User: The target is a DNA gyrase inhibitor from Oceanobacillus, possibly just one domain of it: MKLEQISDLPIVYMRRTGAYGEENNQLMARFKHWMTYNNVSKGNLLTDNAVVLGIIWDNPAHVPPEACRYDTALVLSAQQEITDECVQQAILQGGSYAVFTIEHTQEAMNRAWQVIFSELAGAGYQLDETRPILERYMPFMLEKHVCEICLPIQNRI
The starting design is a 66-residue minibinder: MSEKIKRVKKMLKFLFGVDEDIDFEGLTQEELLKKALKVADEYDKKNRDYVPGRSALGYYLKNNKK
What is the site like?

Expert: It spans helices, strands and loops. The binder's two helices lie along the target's Lys32 to Val40 stretch, and its long loop runs past the target's Tyr137 toward Trp113. All structures and outcomes here are computed, with effects judged from predicted interfaces rather than measured. Each design is compared with the reference, the best so far.

User: What happens with Ala36 to Gly, Tyr59 to His and Asn63 to Met in the binder?

Expert: The originals only graze the target, at Thr36 and Val40, Gln106 and Asn110, and Gln114 respectively. The modelled interface deteriorates. His59 and Met63 settle against the target's Asn110 and Gln114, but Gly36 loses touch and may loosen its helix.

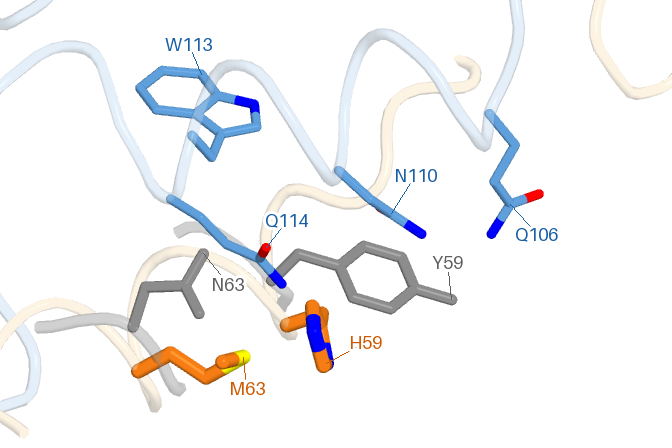
Tyr59 to His and Asn63 to Met near target Asn110 and Gln114, with old side chains gray, new ones orange and target residues blue. Throughout, dashed lines are the polar contacts of just the one model drawn; the discussion ignores those that don't recur across predictions.

User: How about Phe14 to Asp and Pro52 to Leu?

Expert: Phe14 nestles among the target's Ala50, Val52, Tyr137, Met138, Pro139 and Leu142, while Pro52 meets its Met28, Lys32 and Tyr137. Predicted affinity falls sharply. Both sets of packing vanish, though Leu52's backbone hydrogen-bonds to target His104. A carboxylate probably suits Phe14's greasy pocket badly.

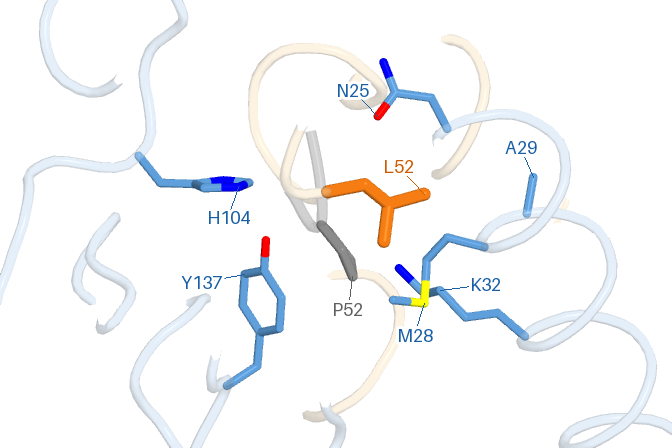
Pro52 to Leu, with target Met28, Lys32, His104 and Tyr137.

User: And Gln29 to Phe, Asp44 to Thr and Tyr59 to Arg?

Expert: Gln29 hydrogen-bonds to the target's Val40 backbone, Asp44 pairs with its Lys32 and touches His33, and Tyr59 is peripheral. This is a poorer predicted binder. Phe29 rests on target Val40 and Ser41, while Thr44 and Arg59 make little contact. The new packing may not repay the lost hydrogen bond and salt bridge.

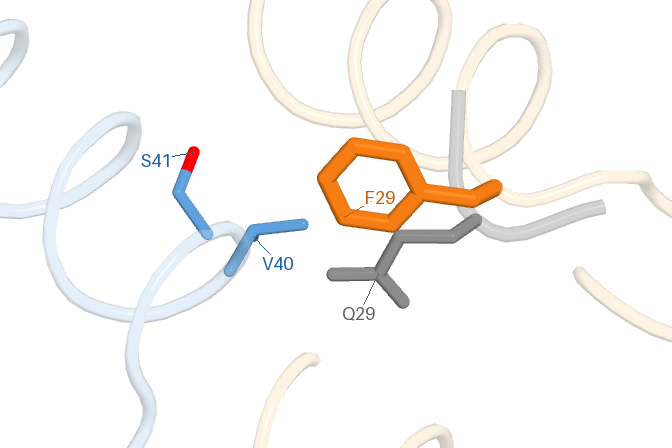
Gln29 to Phe beside target Val40 and Ser41.

User: What about Phe16 to Ser, Gln29 to Pro and Leu33 to Ala?

Expert: Phe16 lies on the target's Lys32 and His33, Gln29 bonds to its Val40, and Leu33 covers Tyr37 and Val40. The substitutions are predicted to weaken binding. The pose shifts, Ser16 loses contact and Pro29 loses the bond, although Ala33 keeps its partners. Smaller side chains probably cover the target helix less well.

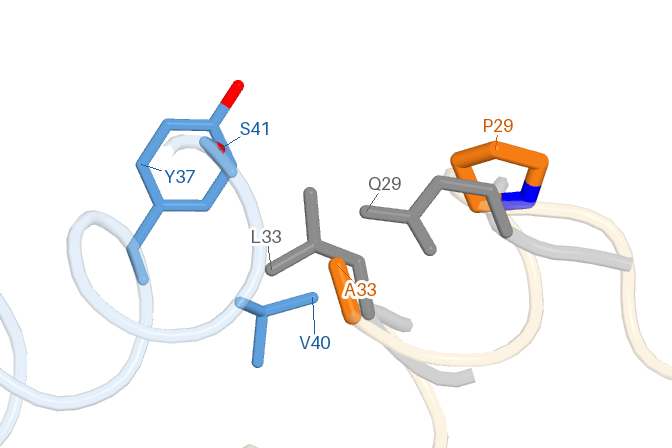
Leu33 to Ala and Gln29 to Pro near target Tyr37, Val40 and Ser41.

User: Phe14 to Ile, Arg48 to Asp and Leu61 to Ile?

Expert: Phe14 fills its pocket, Arg48 has no steady partner, and Leu61 touches the target's Tyr20 and Pro60. The modelled interface deteriorates badly. Ile14 retains only target Pro139, and neither Asp48 nor Ile61 holds a contact. Hydrophobicity alone seems insufficient, so shape likely matters.

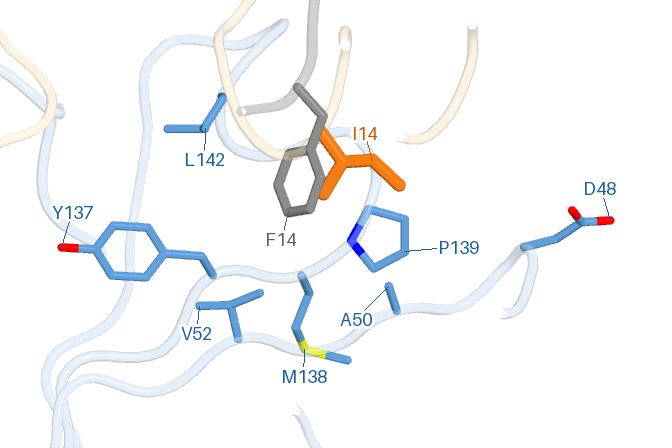
Phe14 to Ile among target Val52, Tyr137, Pro139 and Leu142.

User: What do Leu37 to Met and Ser55 to Pro do?

Expert: Leu37 sits on the target's Thr36 and Tyr37, while Ser55 brushes its Asn25 and Glu135. The modelled interface improves, making this the reference. Flexible Met37 also reaches target His33. Pro55 makes little contact but may stiffen the loop, so either could be responsible.

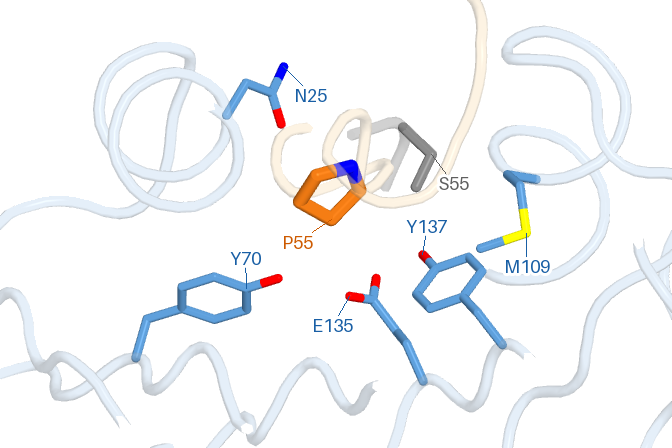
Ser55 to Pro near target Asn25, Tyr70 and Glu135.

User: Then Phe16 to Ile, Leu33 to Phe and Arg54 to Pro?

Expert: Phe16 and Leu33 cover the target's Lys32, His33, Tyr37 and Val40, and Arg54 skims its Asn25. Predicted affinity falls steeply. No reliable binding arrangement emerges, so contacts cannot explain why.

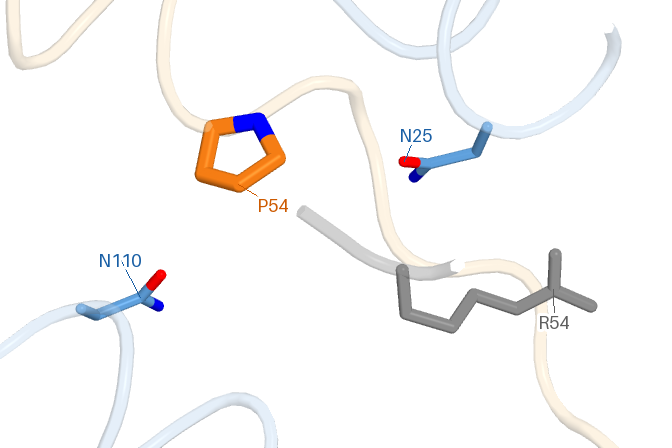
Arg54 to Pro, overlaid on the earlier pose, near target Asn25 and Asn110.

User: How do Asp49 to Glu, Tyr50 to Asn and Ala56 to Ser fare?

Expert: Asp49 grazes the target's Gln106, Tyr50 leans on its His104 and Leu142, and Ala56 now lacks a steady partner. The changes are predicted to strengthen binding and are carried forward. Asn50 hydrogen-bonds to the target's His104, His145 and Leu142 backbone, and Ser56 to its Asn25, while Glu49 is unengaged. Small polar groups seem to suit these polar partners.

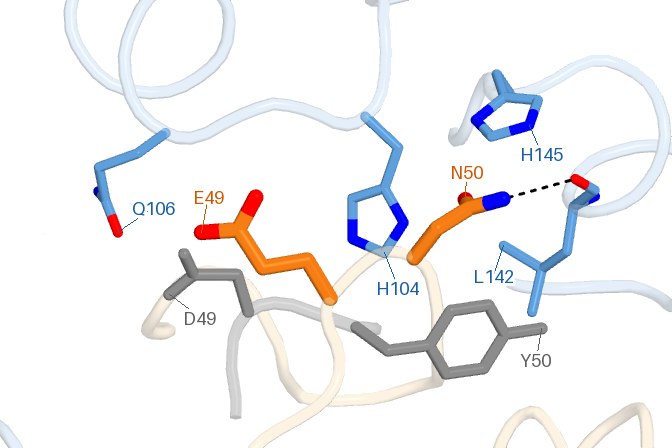
Tyr50 to Asn and Asp49 to Glu, with target His104, Gln106, Leu142 and His145.

User: What of Pro52 to Val, Gly58 to Val and Tyr59 to Asp?

Expert: Pro52 contacts the target's Met28, Lys32, Tyr137 and Leu142, Gly58 skims its Tyr20 and Glu135, and Tyr59 holds nothing steadily. Predicted affinity rises, and this becomes the reference. Binder Val52 trades target Leu142 for the target's own Val52. Val58 packs against target Asn24 and Tyr70, and Asp59 hydrogen-bonds to target Asn25 despite the like-charged Glu22 nearby. Binder Glu49 and Ser56 now bond to target Gln106 and Glu135, suggesting a better-seated loop.

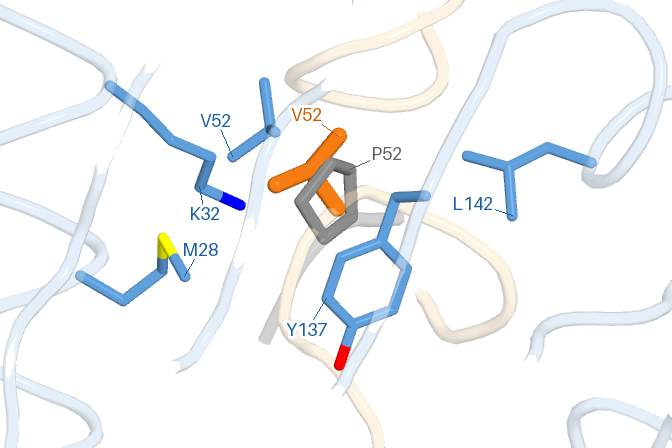
Pro52 to Val among target Met28, Lys32, Val52 and Tyr137.

User: And Lys10 to Asn, Ala40 to His and Leu61 to Arg?

Expert: Lys10 forms a salt bridge with the target's Asp48, Ala40 grazes its His33 and Thr36, and Leu61 sits among Tyr20, Ile56 and Trp113. This is a much poorer predicted binder. The bridge goes, His40 meets target His33, and Arg61 packs only on target Pro60. A charge likely fits poorly where the leucine sat.

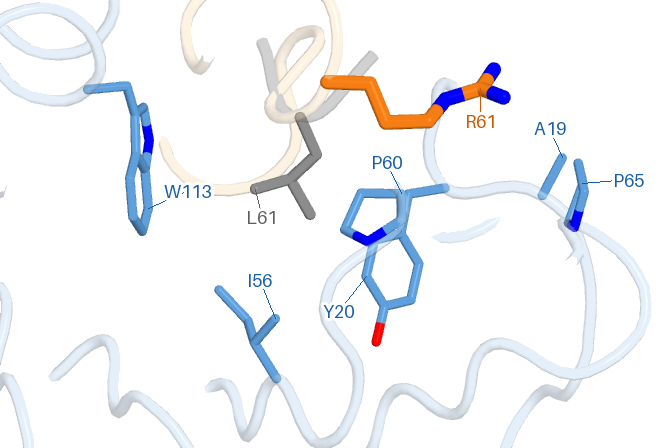
Leu61 to Arg, with target Tyr20, Ile56, Pro60 and Trp113.

User: What about Arg7 to Ile and Lys10 to Met?

Expert: Arg7 brushes the target's Gly43 and Asn44, and Lys10 pairs with its Asp48. Predicted affinity is essentially unchanged, so the reference stays. Ile7 remains marginal, while Met10 lies against target Thr47, Asp48 and Pro139, perhaps compensating for the salt bridge.

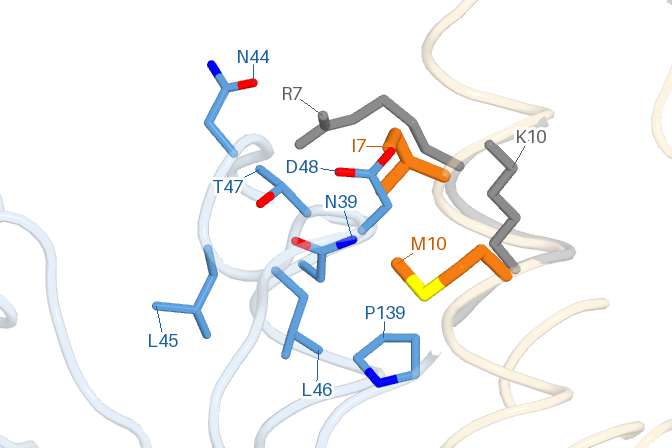
Lys10 to Met and Arg7 to Ile near target Thr47, Asp48 and Pro139.

User: Arg7 to Lys, Phe14 to His and Phe16 to Tyr?

Expert: Arg7 is marginal, Phe14 occupies its pocket, and Phe16 covers the target's Lys32 and His33. These are predicted to diminish binding greatly. The pose shifts, Lys7 has no steady contact, and His14 keeps only target Pro139. Tyr16 stays on target Lys32 and bonds to the His33 backbone. Histidine may be too small and polar for the pocket.

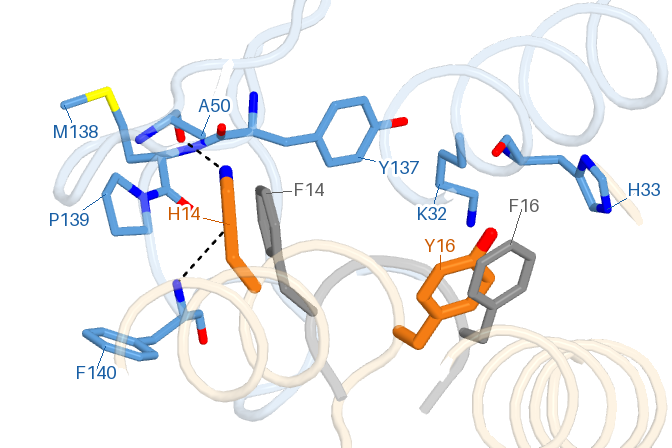
Phe14 to His and Phe16 to Tyr, with target Lys32, His33 and Pro139.

User: How about Ser56 to Gly, Leu57 to Ile and Leu61 to Val?

Expert: Ser56 bonds to the target's Glu135, Leu57 fits among its Ile56, Met109, Trp113, Glu135 and Ile149, and Leu61 adjoins Tyr20, Ile56 and Trp113. The modelled interface deteriorates. Ile57 keeps the same partners, but Gly56 loses the bond and the shorter Val61 misses target Ile56, which plausibly explains the decline.

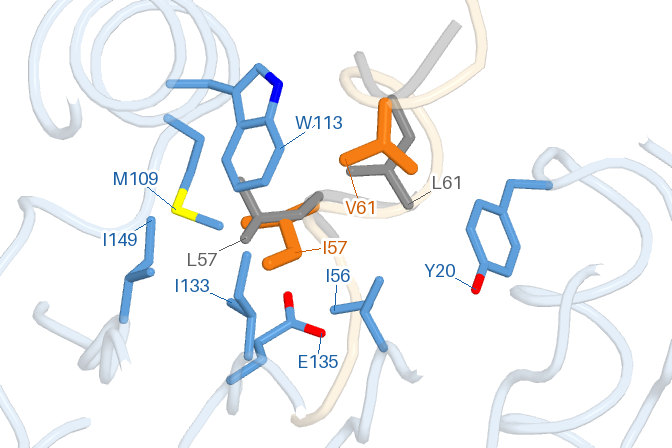
Leu57 to Ile and Leu61 to Val near target Tyr20, Ile56 and Trp113.

User: And Asp41 to Ser with Asn50 to Asp?

Expert: Asp41 skims the target's His33, while Asn50 bonds to its His104 and Leu142 backbone and touches His145. The modelled interface holds about level, and the reference stands. Ser41 stays marginal. Asp50 loses target Leu142 but bonds to both histidines, apparently an even trade.

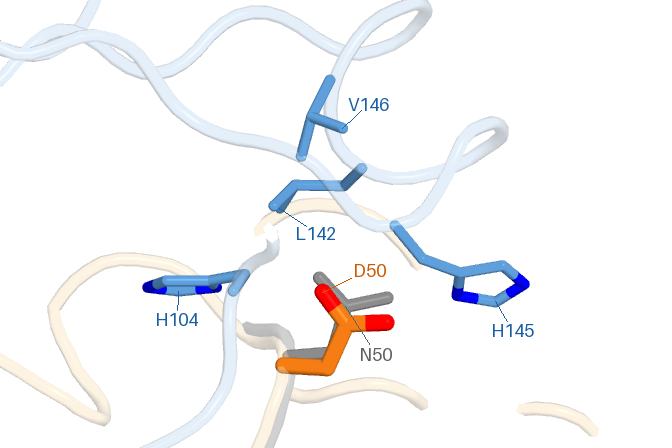
Asn50 to Asp beside target His104, Leu142 and His145.

User: What happens with Val52 to Ile, Ser56 to Leu and Leu61 to Gln?

Expert: Binder Val52 contacts the target's Met28, Lys32, Val52 and Tyr137, Ser56 bonds to its Glu135, and Leu61 fills its hydrophobic niche. Predicted affinity falls. Ile52 adds target Leu142, but Leu56 swaps the bond for packing on target Asn25, and Gln61 moves to target Pro60. The losses probably outweigh the gains.

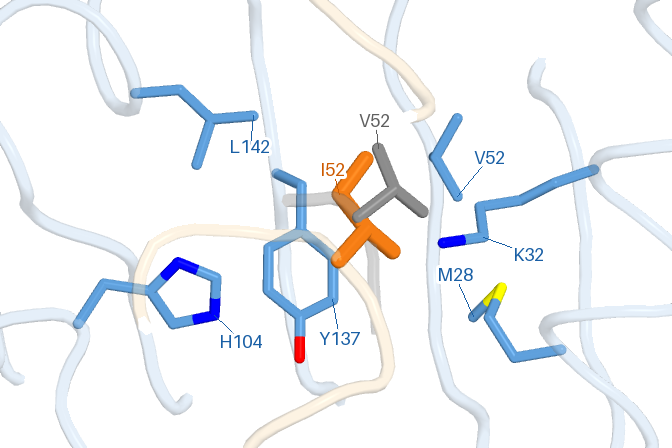
Val52 to Ile, with target Met28, Lys32, Tyr137 and Leu142.

User: Gly53 to Tyr and Asn64 to Phe?

Expert: Gly53 lightly touches the target's Asn25, Met28 and Tyr137, and Asn64 its Trp113. The pair is predicted to weaken binding substantially. Tyr53 reaches target Tyr20 and Ile56, and Phe64 target Phe117, Ser118 and Ala121, but the pose shifts and binder Glu49 and Asn50 lose hydrogen bonds. The added bulk may displace the loop.

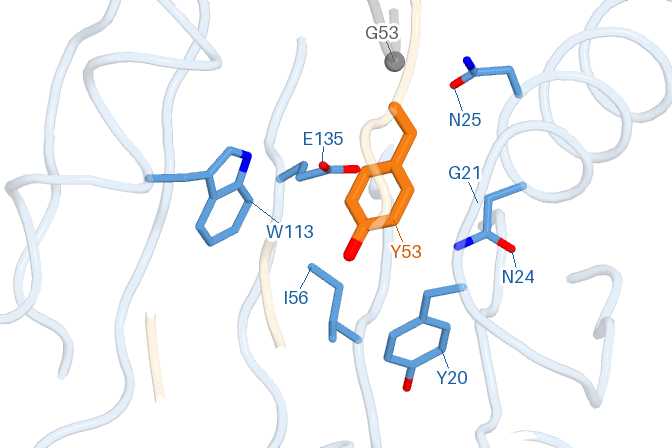
Gly53 to Tyr, with the old binder overlaid on the new pose, near target Tyr20 and Ile56.

User: What about Ala40 to Phe, Leu61 to Ala and Lys62 to Ser?

Expert: Ala40 grazes the target's His33 and Thr36, Leu61 meets its Tyr20, Ile56 and Trp113, and Lys62 brushes Tyr20. The modelled interface deteriorates markedly. Ala61 keeps only target Trp113, likely underfilling the niche, and Ser62 stays peripheral. Phe40 covers target Lys32 and His33, perhaps crowding binder Phe16 and Asp44, which both lose that histidine.

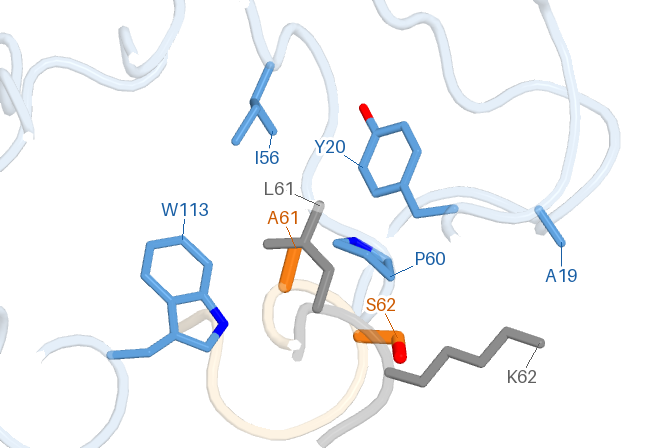
Leu61 to Ala and Lys62 to Ser near target Tyr20, Ile56 and Trp113.

User: Which design is best overall?

Expert: It combines Leu37 to Met, Asp49 to Glu, Tyr50 to Asn, Pro52 to Val, Ser55 to Pro, Ala56 to Ser, Gly58 to Val and Tyr59 to Asp. It is a far better predicted binder than the start, with a confidently modelled interface: MSEKIKRVKKMLKFLFGVDEDIDFEGLTQEELLKKAMKVADEYDKKNRENVVGRPSLVDYLKNNKK

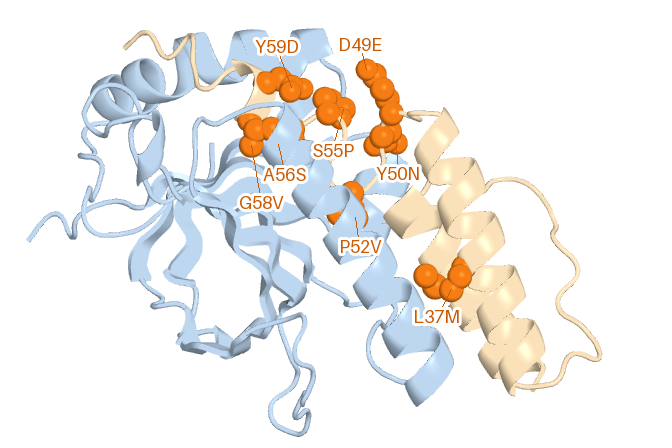
The final complex, with the target pale blue, the binder pale orange and substituted side chains as orange spheres.

User: What does this target want from a binder?

Expert: Substitutions came in groups, so single-position lessons are inferences. The predictions favor hydrophobic anchors: Phe14 in the target's Tyr137 and Pro139 pocket, and Met11, Leu15, Phe16, Leu33 and Met37 along its Lys32 to Val40 stretch. In the binder's loop, they favor Val52 by target Met28, Val58 by target Tyr70, and Leu57, Tyr60 and Leu61 around target Trp113.

They also favor proline at binder position 55 and small hydrogen-bonding side chains, with Asn or Asp at 50 facing the target's histidines and Ser at 56 facing its Glu135. Binder positions 7 and 41 look tolerant, and 10 accepts Lys or Met. The predictions argue against replacing the binder's Phe14, Phe16 or Leu61, and against bulky rings at its positions 40, 53 and 64.